Q: The target is bacterial dihydrofolate reductase.

Target sequence: MRISAIAAIDQRGVLGKNNTIPWHLPADLKYFKKITLNHAVVMGSKTYASIGKPLPHRTNIILSKNPKYSAEGCLVFSSPKESIDYAKNHGIEEFFVIGGAQIFKAFWPSITKIYLTKIDTIVEGGDTWFPSLGSEWTLTNSDCFTADEKNPYDYCFCEYIKHNG

Starting minibinder: ELTEEKEERLRELAEFYFDRFRKRLEELREESKNGKDLSKETVRAVYFSFLNNFILVDEDDIYDEFMDLAQEEKEDVLKELQ

Predicted starting complex, target first:
């Protein structure tokens, strides 16, 4: 089973501000759907609360230490290990970590591939960041696009693979 | 023109996303211990968050129609802040 991260960041590595994503980039959201469709996604309860519904055609997993937490249409686990064990026991081939920042950090030792959209903007007052990529990560693909009518930023879809992964 | 089924779906989506949008704004206002009004920048950031969620979860063949309604809802909220 592969464990992948997928995220979008500004030029400084910002994921969000005030528990929101401060840009609107439909091309990235469509890319996210394409990459994660028919796979498992794992997120924190705050990220799920922001989305408000299960993502269609995906196994939705929420990490919460609250034993009373539940969400219709989602699986809930209290640790990364429990969620990984479930995914392995159910024949899941790829497991996507989708945020927030604490969830990326919690899964970081297990992540071997990163789908990272780099958005050509700087978010004023950003308060959550994607983990820094060290030298163990190799850029394997980069597809860049210029702004258009619906997508008001330049952006690149980048893929990274861990050397020893 | 929209079918009756698509019109009903559009109404349901608008209710879902706009009620949550306004509820989130009220939560942010209550979290402000200084009693300050929400900034236009904060309203726009929350608005984009709900548009993004629409695209992630529900978007397909009614994108343009939903976006038109969402723009009107945003403008109504911004006027209410003045």
């Amino acid at each position: 089973m592969r464990i992948s991260a997928i995220a979008a960041i500004d030029q400084r590595g910002v994921l969000g501000k005030n528990n929101t994503i401060p840009w609107h980039l439909p091309a990235d959201l469509k890319y996210f759907k394409k990459i994660t469709l028919n796979h498992a996604v794992v997120m924190g309860s705050k990220t799920y609360a922001s989305i408000g519904k299960p993502l269609p055609h995906r196994t939705n997993i929420i990490l919460s230490k609250n034993p009373k937490y539940s969400a219709e249409g989602c699986l809930v686990f209290s640790s990364p290990k429990e969620s990984i064990d479930y995914a392995k026991n159910h024949g899941i081939e790829e497991f996507f970590v989708i945020g927030g920042a604490q969830i990326f950090k919690a899964f970081w030792p297990s992540i071997t591939k990163i789908y990272l959209t780099k958005i050509d903007t700087i978010v004023e007052g950003g308060d959550t960041w994607f983990p820094s990529l060290g030298s163990e990560w190799t850029l394997t693909n980069s597809d860049c696009f210029t702004a258009d009518e619906k997508n008001p930023y330049d952006y690149c879809f980048c893929e990274y693979i861990k050397h020893n992964g | 023109e929209l079918t009756e089924e698509k019109e009903e779906r559009l109404r349901e989506l608008a209710e879902f996303y706009f009620d949550r949008f306004r509820k989130r704004l009220e939560e942010l206002r209550e979290e402000s211990k200084n009693g300050k009004d929400l900034s236009k920048e904060t309203v726009r950031a929350v608005y984009f968050s709900f548009l993004n969620n629409f695209i992630l979860v529900d978007e397909d063949d009614i994108y343009d129609e939903f976006m038109d309604l969402a723009q009107e809802e945003k403008e109504d909220v911004l006027k209410e802040l003045q």

A: All structures and outcomes here are computed predictions, not binding measurements.

Q: What does the binder mutant F16->Q/L56->V do?

A: F16 rests against target K53, and L56 against L29 and F32. The modelled interaction gets weaker. V56 keeps those partners and adds target L55 and R58, but Q16 hardly reaches K53, and binder E59 loses its salt bridge to K33. Reduced hydrophobic bulk may be the cost.

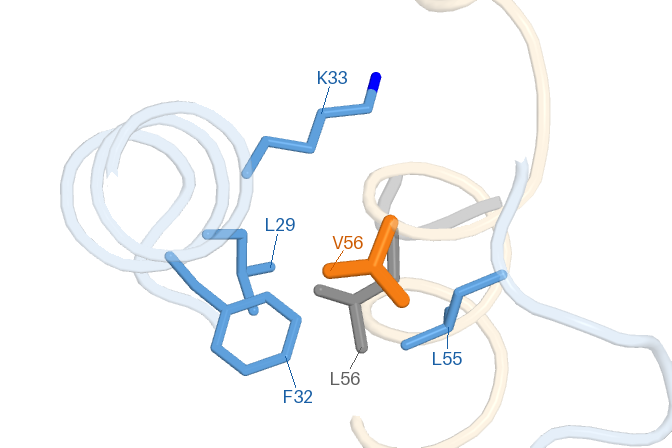
L56->V, with the old side chain gray, the new one orange, and target L29, F32 and L55 blue. These views use one predicted model apiece and draw its polar contacts as dashes; the text goes by what most predictions agree on, which may be fewer bonds.

Q: And S49->L/N53->Y/I55->Q/D64->E?

A: On the binder's second helix, S49 touches target T20, N53 hydrogen-bonds to the S50 backbone, and I55 covers P26 and L29. Binder D64 grazes K150. This is a far poorer predicted binder, with no reliable placement. Crowding and lost hydrophobic contact are plausible causes.

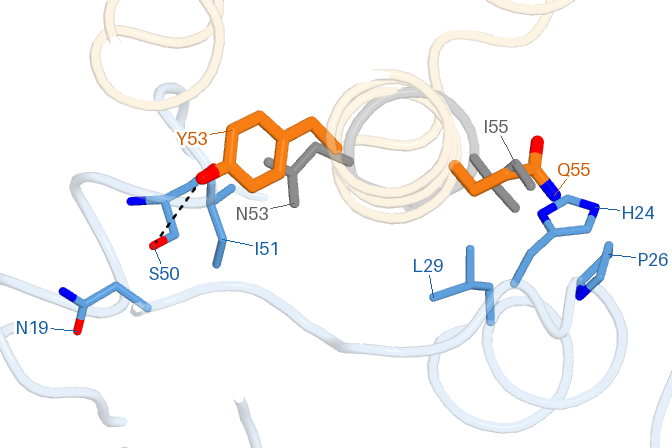
I55->Q/N53->Y beside target P26, L29, S50 and I51.

Q: What about N53->S/L56->M/V57->A/E59->F?

A: The original residues meet target S50 and I51, L29 and F32, K53 and P56, and K33, respectively. The modelled interaction weakens. All four replacements make little or no contact, suggesting that this end of the second helix loosens.

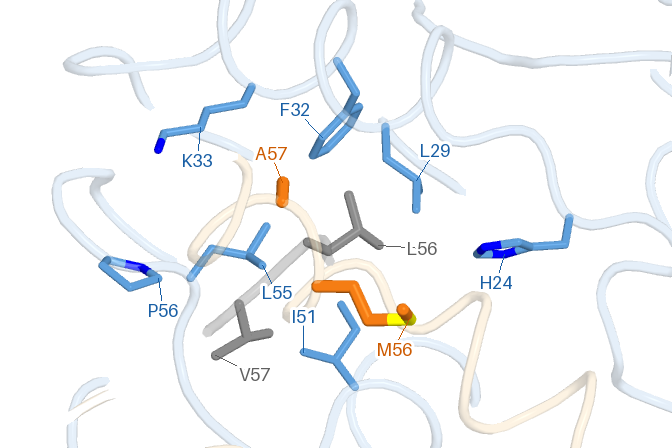
L56->M/V57->A near target L29, F32 and P56.

Q: How does R24->K/V57->Y fare?

A: R24 skims target N18 and N19, while V57 lies against K53 and P56. The modelled interaction gets much weaker, and no dependable arrangement emerges. Tyrosine may be too bulky here, though its effect is not isolated.

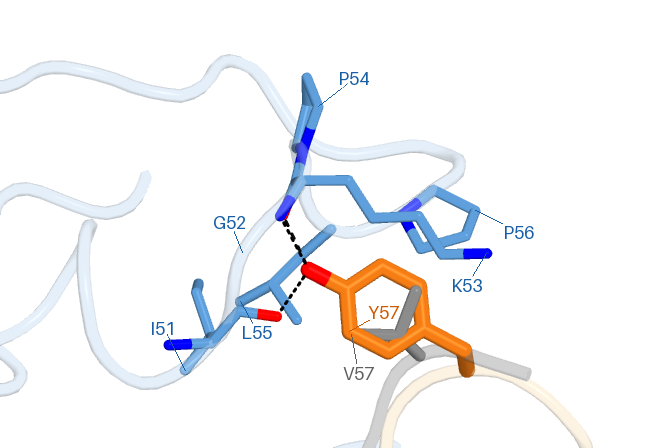
V57->Y beside target K53, L55 and P56.

Q: And L13->I/F16->Y/A45->S/I55->L?

A: L13 brushes target K53, F16 rests on it, A45 grazes T20 and I21, and I55 covers P26 and L29. Predicted binding is about unchanged. New hydrogen bonds, including one from Y16 to the target G52 backbone, may offset lost salt bridges to K33 and K53.

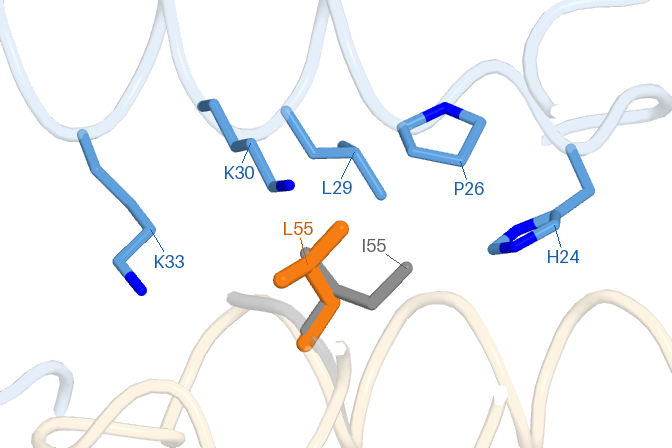
I55->L near target P26, L29 and K30.

Q: What happens with F16->L/A45->I/F48->Y/E59->D?

A: F16 meets target K53, A45 sits near T20, F48 leans on H24, and E59 pairs with K33. The mutant is a much poorer predicted binder. Its position is uncertain, so contacts cannot explain why.

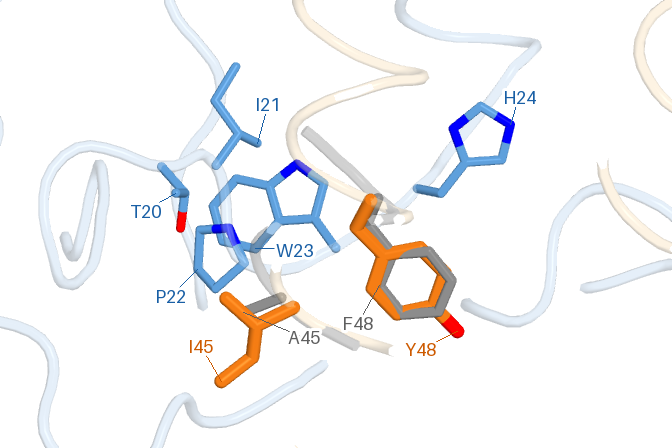
F48->Y/A45->I along target T20 through H24.

Q: And F16->Y/R20->Q/F48->M/L51->M?

A: F16 touches target K53, R20 hydrogen-bonds to the A49 backbone, and F48 and L51 both contact H24. The modelled interaction holds roughly steady. Flexible M48 spreads across target P22, W23 and H24, perhaps compensating for contacts that fade at the other three positions.

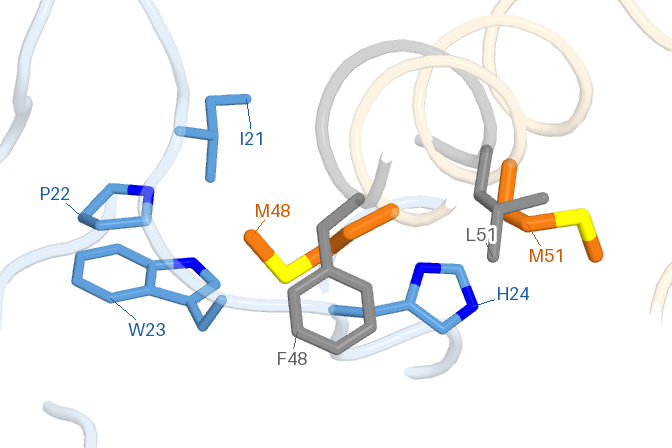
F48->M/L51->M beside target P22, W23 and H24.

Q: What does R24->V/E59->W do?

A: R24 only brushes target N18 and N19, while E59, in a binder loop, pairs with K33. The modelled interaction becomes far weaker, leaving no trustworthy placement. Other mutants lose that salt bridge harmlessly, so tryptophan's bulk or valine's poor fit in helices seems a likelier cause.

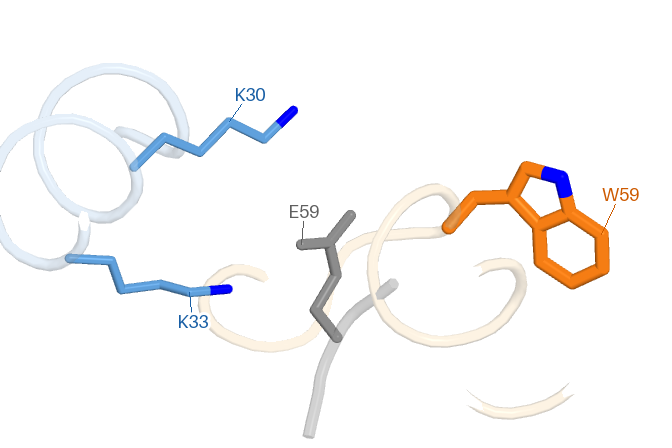
E59->W, overlaid on the earlier design's pose, near target K30 and K33.

Q: How about S49->E/N52->L?

A: S49 touches target T20. N52 hydrogen-bonds to target H24 and the W23 backbone, and contacts L29. This is a far poorer predicted binder that cannot be reliably positioned. Leucine's side chain cannot make those bonds, which probably matters, although glutamate may also contribute.

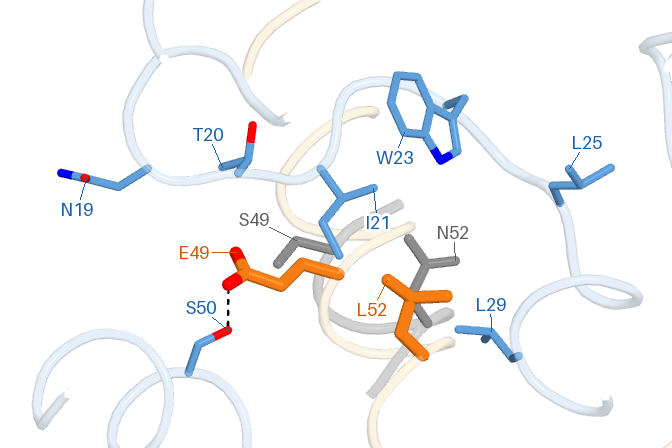
N52->L/S49->E near target T20, W23 and L29.

Q: And F16->T/F48->Q/S49->R/N52->V?

A: The first three contact target K53, H24 and T20, while N52 bonds to W23 and H24. The modelled interaction weakens sharply, with no credible arrangement. Losing asparagine's amide is again a suspect, alongside losing two aromatic rings.

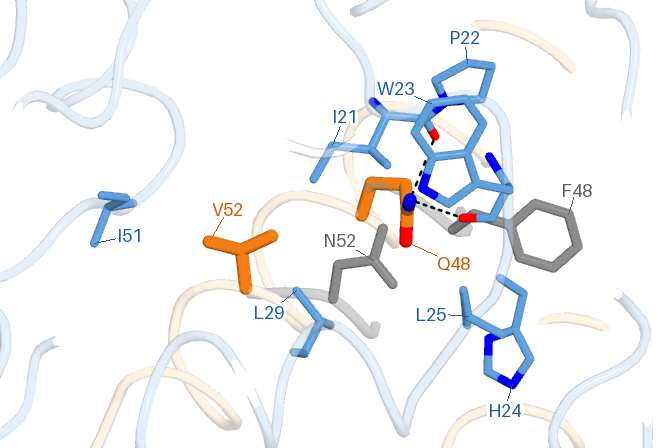
N52->V/F48->Q beside target W23, H24 and L29.

Q: What about S49->T/Y63->S?

A: S49 lies against target T20, and Y63, on the binder's third helix, against K150. The modelled interaction gets stronger, and this mutant replaces the start as the running best. T49 keeps T20 and hydrogen-bonds to the target I21 backbone, while S63 makes no lasting contact. Binder L13, F16 and Y17 gain contacts along target I51 to K53, so better seating of the first helix may help.

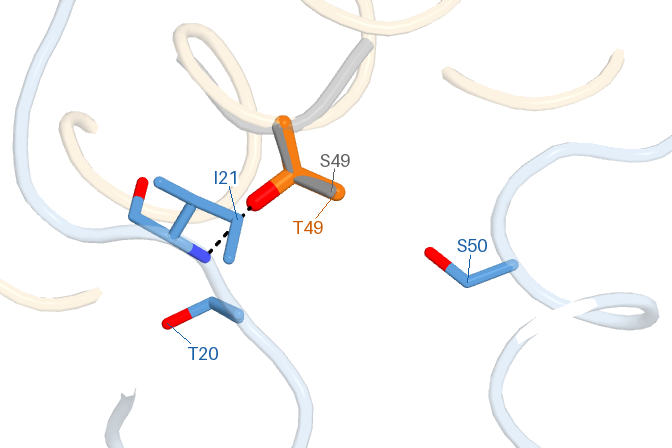
S49->T near target T20, I21 and S50.

Q: On that background, what does A45->L/F48->Y do?

A: A45 now touches target T20 and P22, and F48 touches W23 and H24. Predicted binding stays about level, so neither mutation is kept. L45 retains both partners, Y48 keeps only H24, and binder T49 loses its bond to I21, suggesting that bond is dispensable.

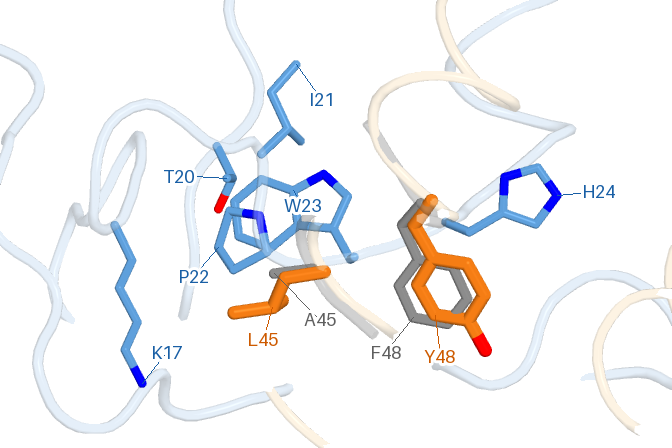
A45->L/F48->Y beside target T20, P22, W23 and H24.

Q: And Y17->Q/D61->F?

A: Y17 hydrogen-bonds to the target I51 backbone, and D61 forms a salt bridge with K33. The result is a poorer predicted binder. Q17 preserves the bond, but F61 finds no partner, and binder D58 loses its backbone bond to K33. A looser hold on that lysine may contribute.

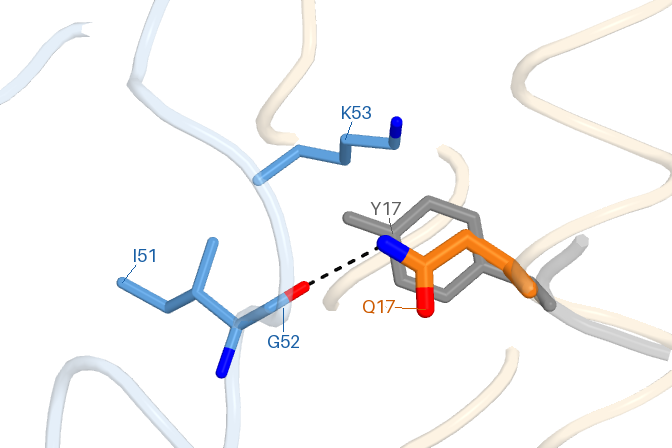
Y17->Q near target I51, G52 and K53.

Q: How does F16->Q/N52->Q/V57->S/E59->K fare?

A: F16 and V57 contact target K53, N52 bonds to W23 and H24, and E59 now bonds to H57. The modelled interaction gets far weaker. The binder shifts, Q16 loses contact, and Q52 retains only target L29. Glutamine may be too long for asparagine's hydrogen bonds, though the other mutations cloud that reading.

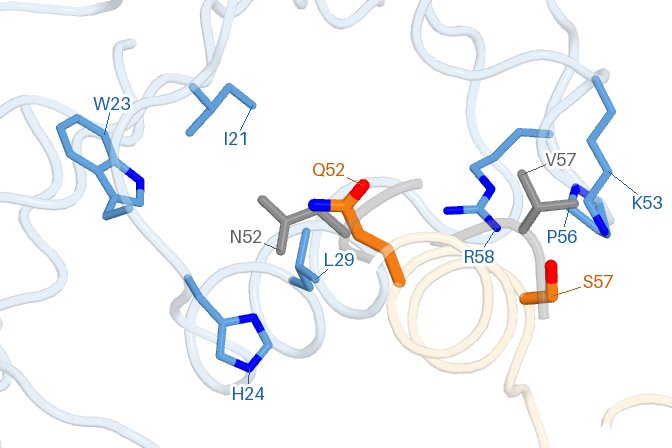
N52->Q/V57->S with target W23, H24, K53 and P56.

Q: What about R20->N/L56->K?

A: R20 bonds to the target backbone at A49 and S50, and L56 nestles against L29 and F32. This is a much poorer predicted binder, lacking a dependable placement. Asparagine probably falls short, while lysine would bring charge into a hydrophobic patch.

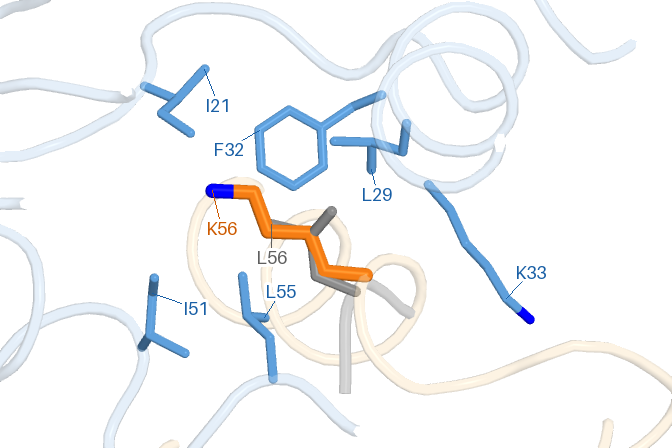
L56->K among target L29, F32 and I51.

Q: And E41->D/I55->M?

A: E41 has no stable partner, while I55 touches target L29 and bonds through its backbone to K33. The mutant is a better predicted binder and becomes the running best. M55 keeps both contacts and adds target P26. Since D41 makes no lasting contact here, methionine's longer reach is the likelier explanation.

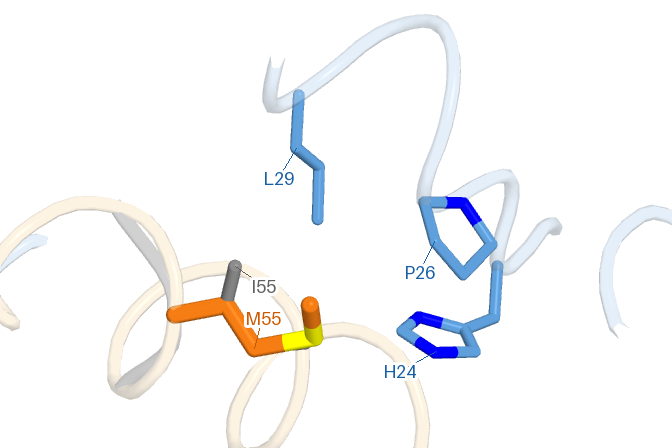
I55->M beside target H24, P26 and L29.

Q: What does E7->K/A45->L/D61->E/S63->Y do?

A: E7 and S63 lack steady contacts, A45 touches target T20 and P22, and D61 pairs with K33. The modelled interaction strengthens, and all four mutations join the running best. L45 additionally reaches target K17, while the restored Y63 hydrogen-bonds to H24 and lies against P26. K7 and E61 have no stable partners, so the added packing probably drives the gain.

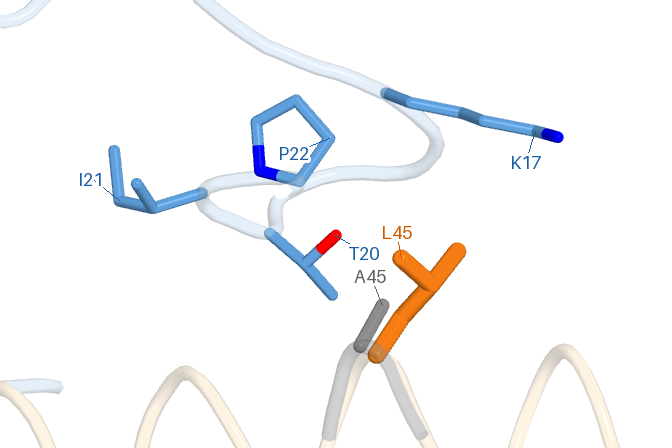
A45->L near target K17, T20 and P22.

Q: And R20->N/F48->A/L56->F/Y63->Q?

A: R20 bonds to target A49 and S50, F48 covers W23 and H24, L56 meets L29, F32 and I51, and Y63 engages H24 and P26. The modelled interaction gets much weaker. F56 adds target L55, but the other three replacements lose nearly all contact, which likely outweighs that addition.

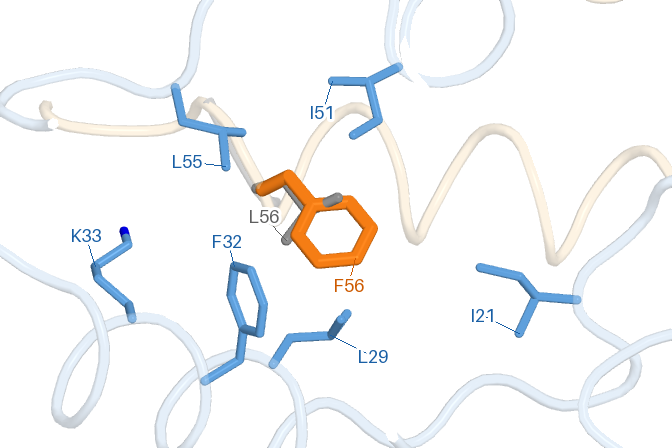
L56->F among target L29, F32, I51 and L55.

Q: Which design is best overall?

A: The one carrying E7->K/E41->D/A45->L/S49->T/I55->M/D61->E. It is a far better predicted binder than the start, with a confidently modelled interface.

Final sequence: ELTEEKKERLRELAEFYFDRFRKRLEELREESKNGKDLSKDTVRLVYFTFLNNFMLVDEDEIYDEFMDLAQEEKEDVLKELQ

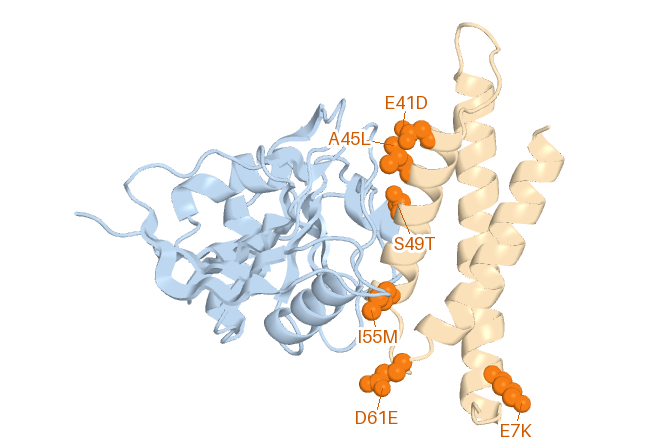
The final complex, with the target pale blue, the binder pale orange, and side chains that differ from the start as orange spheres.

Q: What does this target want from a binder?

A: The predictions favor a second helix with hydrophobic side chains around two asparagines. Binder N52 hydrogen-bonds to target W23 and H24, and N53 to S50. Around them, leucine at binder position 45 covers target T20 and P22, phenylalanine or perhaps methionine at 48 covers W23 and H24, methionine at 55 spans P26, L29 and K30, and leucine at 56 meets L29, F32 and I51.

From the neighboring helices, binder Y17 and R20 donate hydrogen bonds to the target backbone from A49 to I51, aromatic F16 lies on G52 and K53, and Y63 engages H24. Binder D41 and D64 pair with target K17 and K150 in the final model, though salt bridges come and go between designs.

The predictions argue against replacing binder N52 or N53, going larger than threonine at 49, placing charge at 56, or putting bulky aromatics at 57 or 59. Each of these warnings is an inference, because the mutations always come in groups.